Biochemist: The target is a cobalamin adenosyltransferase-like domain-containing protein from unclassified Candidatus Epulonipiscium.

Target sequence: MYRSKYEAYSFLTEDPKKTLACDFEILSDEVASKIGFLASNVKNIELHNELKFITEMVYHLNPTLRTFLSVTQEEVNELLKYHDKLKSFTAGRCEMFVLPFGSRNATYSHIVRNSFKSLSRIAYAEERMGHSVPDLLHDILGILSNYFFYLSLYFNMTQDIDEIPFVSRNYFL

Starting minibinder: SGEERARAAKEARGFRRRAASMREALGQVYDILRQLAGTGDEERIAFYEDQARKYRSMIAYAEEMVRLLQ

A model of the two together, with the target as the first chain:
């Protein structure tokens, strides 16, 4: 297999039937870029710094399937503090299923939310292939998806836009 | 103050709108539960009963906020 002399990453030729570590790395890098896009549109310094912290965490998660999980429990606790703060700010808004409508930042937060679900799917698929995946990685990805759900509520709140609840006829667990 | 009353009134209108929207969603959940009644589909019934409980809780919170802001 020819590998381009211009490609900096040797792992791009990695066989996805053997491991999904490359796919996880590439997708998580894209997710970090999406968070950077949101942060560039956030003027509130405290929220901007939260998104910077989260972006750094995503880059620490990026090589986890190929190497090891370097995010500490203390860092997870800090993320939970940010998550719980957003949940508190948005109390009284719809926390059930919603259409991904609202302000531009709210709608983009849903795109990021779903991207973390895709990362979680890859991490479970990697584990199903017989590779060791830390339980804490699954928790972190779940918390991050939830964080961006509440972030979408926060952006709508700041622009006085209501969520549109969605009741599925066929989605049940 | 007049500014505080105006802000409270705006917040109350917001909670009222959201409560109404969630009541519409709750009605849809109840419609599904009516269709499931007597089918023996315990898994789906339990799921939508839990959804109804969560909607009632969110609506109750929003309506309490309206009372407190008036």

Structural biologist: Every structure and binding outcome here is a prediction, and nothing is measured.

Biochemist: Does swapping E43I into the binder strengthen its binding?

Structural biologist: No, predicted binding gets weaker. Neither Glu43 nor Ile43 keeps a steady hold on the target, so the contacts don't explain it. The starting design remains our reference, the best so far.

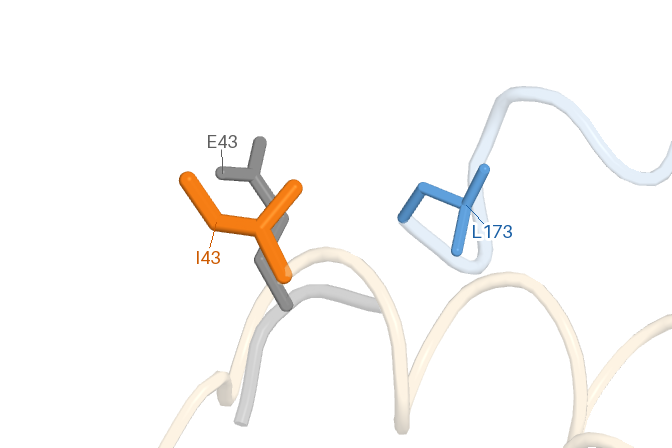
E43I near target Leu173, with the old side chain gray, the new one orange and target residues blue. Each close-up shows one of several predicted models, with close polar atoms joined by dashes; the description keeps to bonds found in a majority of the models.

Biochemist: Would F15L hurt how the binder sticks?

Structural biologist: No, it's predicted to have no real effect. Binder Phe15 only grazes target Ala91 and Gly92, and leucine grazes just Gly92, so there is probably little to lose. Phe15 stays.

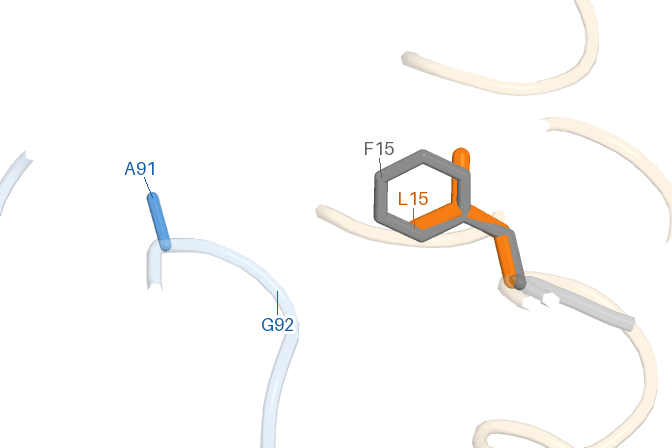
F15L beside target Ala91 and Gly92.

Biochemist: Would a design with R17V and Y55W bind more weakly than the reference, or more strongly?

Structural biologist: Far more weakly, by prediction. In the reference, binder Arg17 forms salt bridges with target Asp160 and Asp162, while Tyr55 rests against target Met96 and Val167. Valine cannot pair with those acids, a plausible cause, but the variant has no reliable placement and the swaps come together.

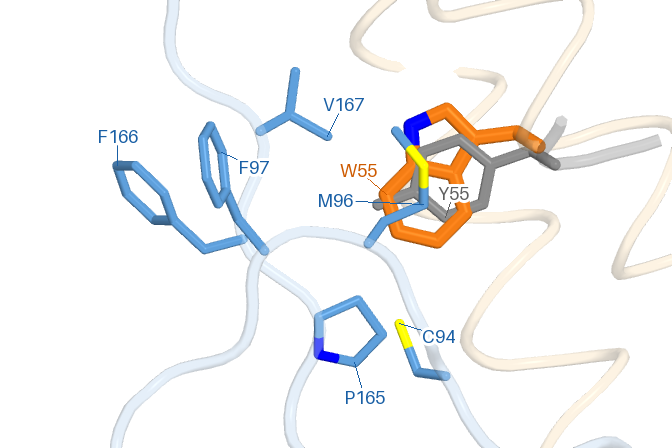
Y55W among target Cys94, Met96, Pro165 and Val167.

Biochemist: Would F15Y with Y61R be a gain or a loss?

Structural biologist: A predicted loss. Binder Tyr15 settles against target Gly92, and Tyr48 gains packing against target Arg169. Tyr61 lies over target Ala91 and Gly92; its replacement, arginine, keeps Gly92 and forms a salt bridge with target Glu95. A flat ring may cover that stretch of loop better, though neither swap is isolated.

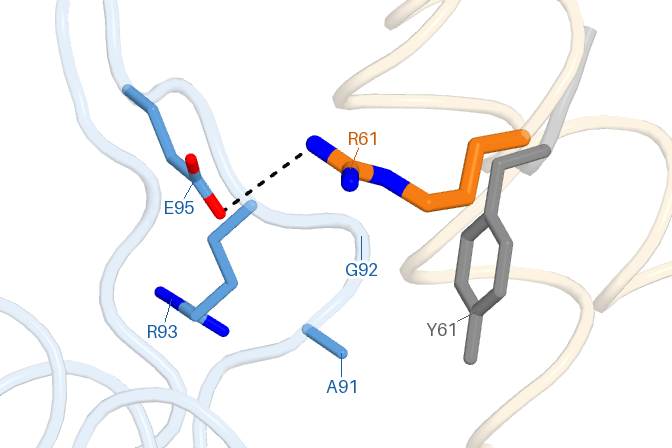
Y61R near target Ala91, Gly92 and Glu95.

Biochemist: Does R44M strengthen binding?

Structural biologist: No, modelled binding weakens. Binder Arg44 leans on target Phe172, whereas methionine meets Tyr171 instead. A positive charge can interact favorably with an aromatic ring, which may be what methionine lacks.

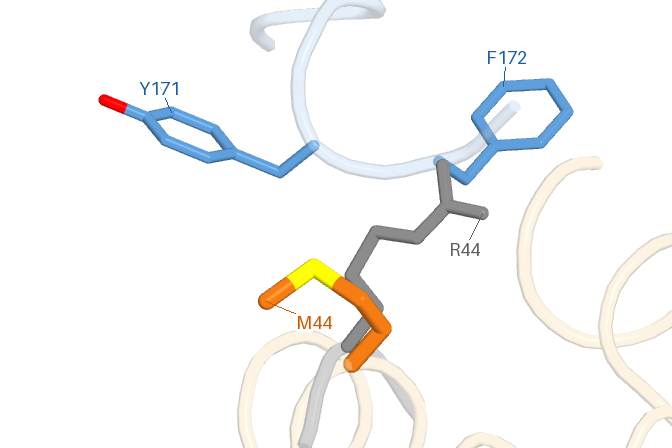
R44M beside target Tyr171 and Phe172.

Biochemist: Would F47W hurt the binder's grip?

Structural biologist: No, it's expected to help, actually. Binder Phe47 contacts target Tyr171 and Phe172. Tryptophan keeps both, reaches Leu173 and hydrogen-bonds to the Tyr171 backbone, while binder Glu43 now meets Phe172. The larger ring and its NH donor seem to suit this end of the target. This design becomes the reference.

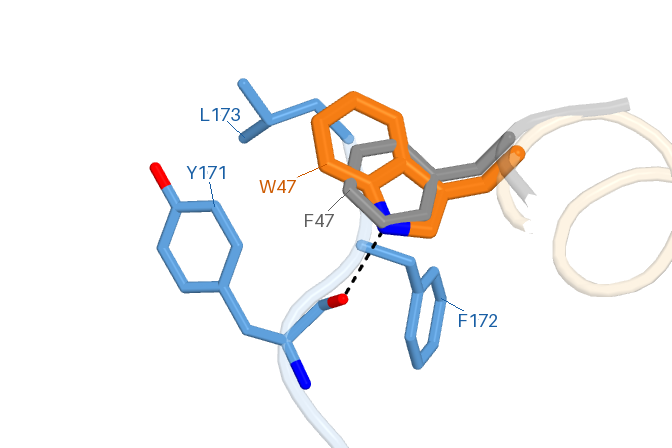
F47W beside target Tyr171, Phe172 and Leu173.

Biochemist: Would R18Y, W47M, Y55I and M58E together make binding weaker or stronger?

Structural biologist: Much weaker, the prediction says, with no dependable pose to inspect. The swaps remove binder Arg18's bridge to target Asp162 and the rings at 47 and 55. They also put a charge where Met58 nestles against target Cys94, Glu95 and Met96. Any of these could contribute.

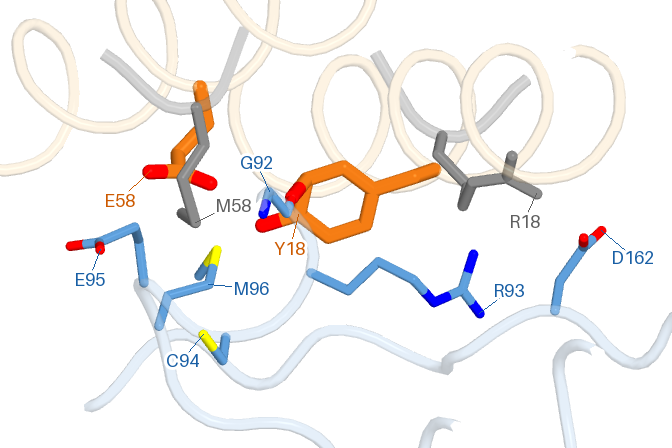
R18Y and M58E near target Arg93, Glu95, Met96 and Asp162.

Biochemist: Are F15Y, Q35E, W47Y and Y55F together a gain or a loss?

Structural biologist: A large computed loss. Binder position 15 still skims the target, and 35 still has no lasting contact. Tyr47 keeps tryptophan's packing partners but loses the hydrogen bond to target Tyr171. Phe55 adds target Pro165, and Tyr48 adds packing against target Ser168 and Arg169. The missing bond may matter, but no single swap can be blamed.

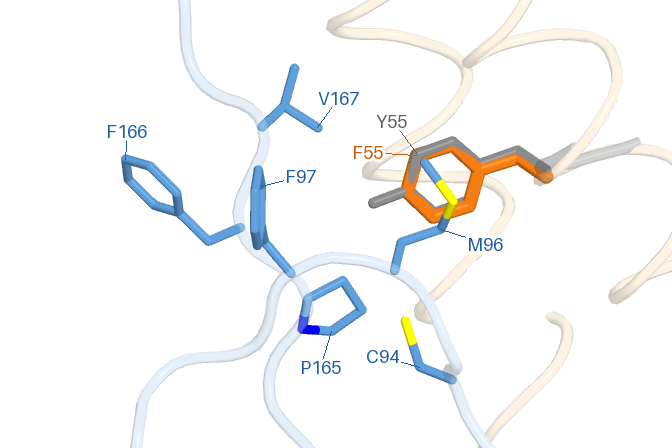
Y55F among target Met96, Pro165 and Val167.

Biochemist: Does Y55W alone strengthen binding?

Structural biologist: No, it's predicted to weaken it. Both rings touch target Met96, but tryptophan trades Val167 for Cys94 and Pro165, and binder Met22 loses its contact with Cys94. The bigger ring may fit awkwardly with its present neighbors.

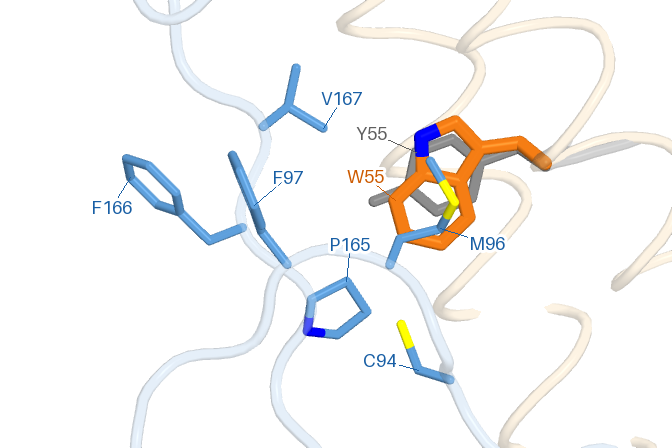
Y55W with target Cys94, Met96, Pro165 and Val167.

Biochemist: Would Y55M hurt?

Structural biologist: Yes, it's predicted to hurt badly. Methionine keeps target Met96 but loses Val167. Binder Met22 picks up target Pro165, while Glu43 lets go of target Phe172. A slim, flexible chain probably fills this space less well than a ring.

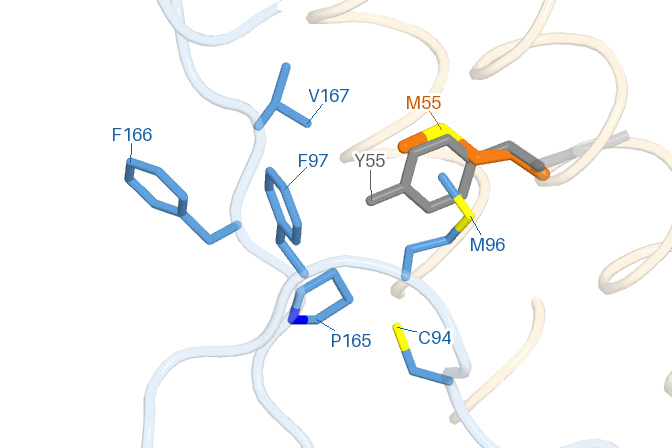
Y55M near target Met96, Pro165 and Val167.

Biochemist: Would a design with F15Y, E43Q, Y48W and Y61M bind more weakly or more strongly?

Structural biologist: More weakly, as modelled. Binder Tyr48 hydrogen-bonds to the backbone of target Ser168, Arg169 and Asn170, whereas tryptophan simply rests against Val167 and Ser168. Gln43 loosens the contact with target Phe172, and Ile32 loses target Arg169. Position 15 stays marginal, and Met61 keeps tyrosine's partners. I suspect the lost hydrogen bonds, though the swaps aren't separated.

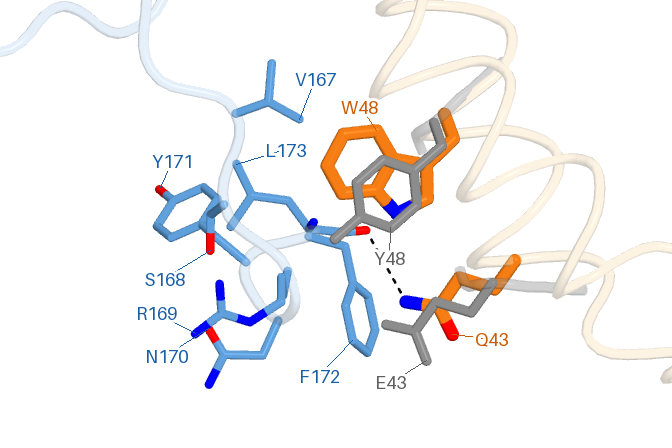
Y48W and E43Q along target Val167 through Leu173.

Biochemist: Would A37E with E43R be a gain or a loss?

Structural biologist: A predicted gain, and both join the reference. Binder position 37, in a loop, has no stable target contact either way. Arg43 sits against target Phe172 as Glu43 does, and Ile32 loses target Arg169. Arginine may suit the aromatic ring better, but the contacts don't establish why this pair helps.

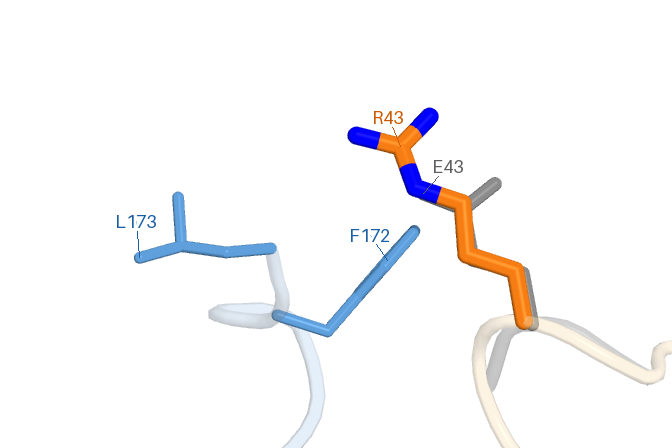
E43R beside target Phe172 and Leu173.

Biochemist: Do R17E and R44D strengthen binding?

Structural biologist: No, computed binding gets far weaker, and the binder's placement becomes uncertain. Binder Arg17 pairs with target Asp160 and Asp162, which would probably repel glutamate. Arg44 touches target Phe172 and hydrogen-bonds to the Arg169 backbone, a job that a short acidic side chain seems unlikely to do.

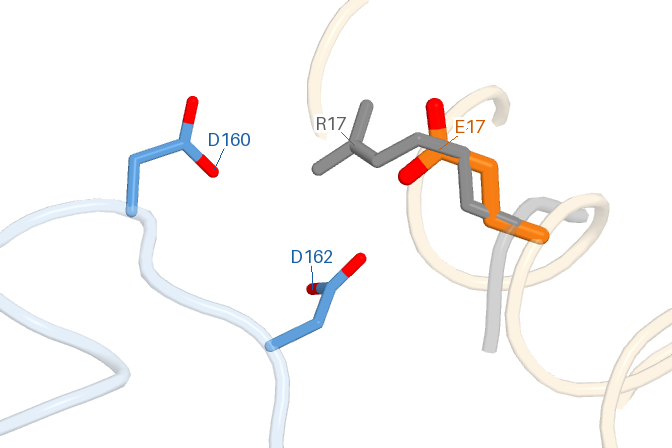
R17E laid onto the reference's pose, near target Asp160 and Asp162.

Biochemist: Would W47R hurt how it sticks?

Structural biologist: Yes, it's expected to hurt a lot. Binder Trp47 spans target Tyr171, Phe172 and Leu173. Arginine packs against only Leu173 and moves the backbone hydrogen bond from Tyr171 to Phe172, while binder Arg43 loses Phe172. Apparently a hydrogen bond cannot make up for the broad ring.

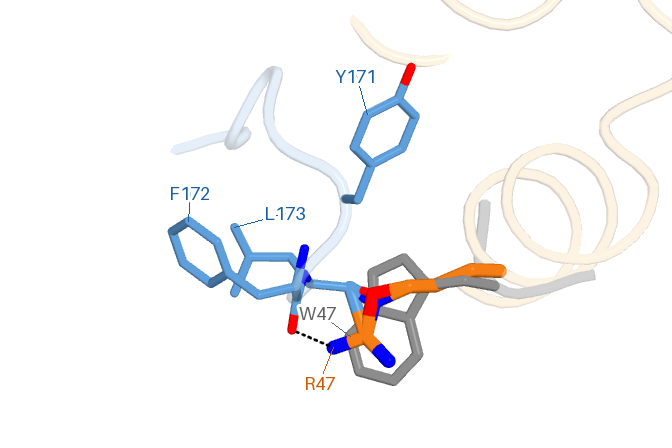
W47R beside target Tyr171, Phe172 and Leu173.

Biochemist: Would R16Q, M22F, Y55W and E64R together make binding weaker or stronger?

Structural biologist: Stronger, by prediction, so this becomes the reference. Binder positions 16 and 64 have no persistent target contact before or after. Trp55 again keeps target Met96 and trades Val167 for Cys94 and Pro165, but Phe22 holds the Cys94 contact that Met22 loses with Y55W alone. Binder Arg18 and Met58 shed packing against target Asp162 and Glu95, respectively. Phe22 may accommodate Trp55, although the other swaps, including those already carried forward, could matter too.

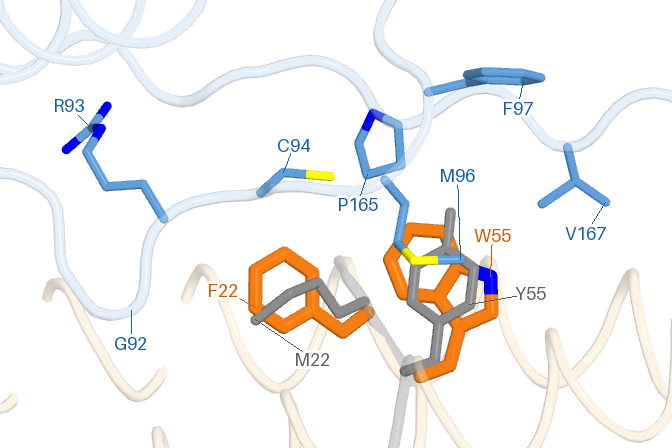
Y55W and M22F around target Cys94, Met96 and Pro165.

Biochemist: Would W47F with Y61R be a gain or a loss?

Structural biologist: A large predicted loss. Binder Phe47 gives up target Leu173 and the bond to Tyr171's backbone. Nearby, Arg43 loses target Phe172, and Arg44 loses its bond to target Arg169. Arg61 merely brushes target Gly92, where tyrosine covers Ala91 and Gly92. Both sites appear to suffer.

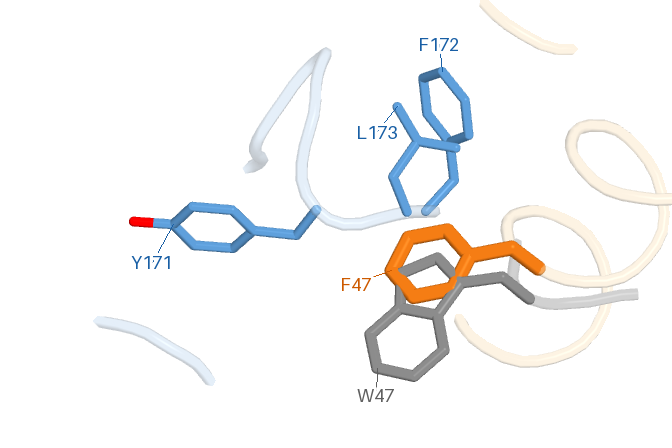
W47F beside target Tyr171, Phe172 and Leu173.

Biochemist: Does R17L strengthen binding?

Structural biologist: No, modelled binding is much weaker. Binder Arg17's salt bridges to target Asp160 and Asp162 give way to a glancing contact with Asp162. As the only swap, it strongly suggests that this charge pairing matters.

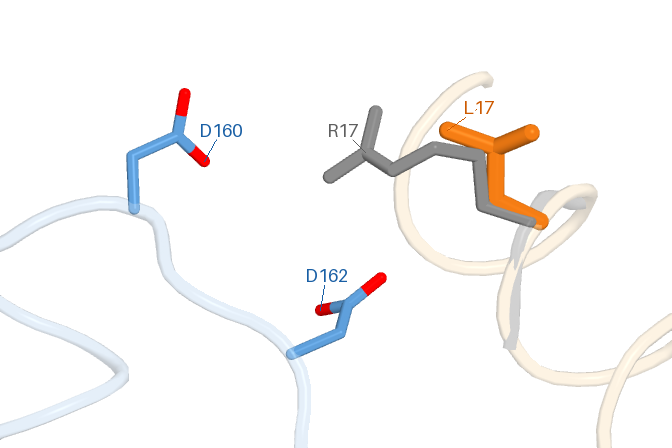
R17L near target Asp160 and Asp162.

Biochemist: Which design is best overall?

Structural biologist: The one carrying R16Q, M22F, A37E, E43R, F47W, Y55W and E64R. Its interface is confidently modelled, and its predicted binding is far better than the starting design's.

Its sequence: SGEERARAAKEARGFQRRAASFREALGQVYDILRQLEGTGDERRIAWYEDQARKWRSMIAYAERMVRLLQ

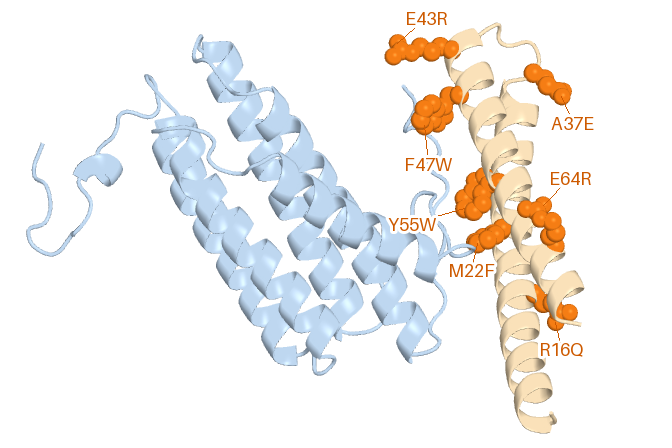
The whole final complex, with the target pale blue, the binder pale orange and side chains that differ from the start as orange spheres.

Biochemist: So what does this target want from a binder?

Structural biologist: The predictions favor a pair of helices offering arginines and aromatic rings to the target's loops. On the first helix, Arg17 pairs with target Asp160 and Asp162, with Arg18 also bridging to Asp162. On the second, Trp47 supplies both broad packing and a backbone hydrogen bond at target Tyr171 through Leu173, and Arg44 fares better than methionine beside target Phe172.

Around target Cys94, Met96 and Pro165, they favor a ring at binder 55, either tyrosine or, in the combination that includes Phe22, tryptophan. Support for Arg43, hydrogen-bonding Tyr48, nonpolar Met58 and Tyr61 over target Ala91 and Gly92 is less direct, since it comes from combined swaps.

They disfavor removing the positive charge at binder 17 or 44, replacing Trp47, and dropping the ring at 55. They also suggest judging each swap with its neighbors, since one that loses alone can belong to a better combination.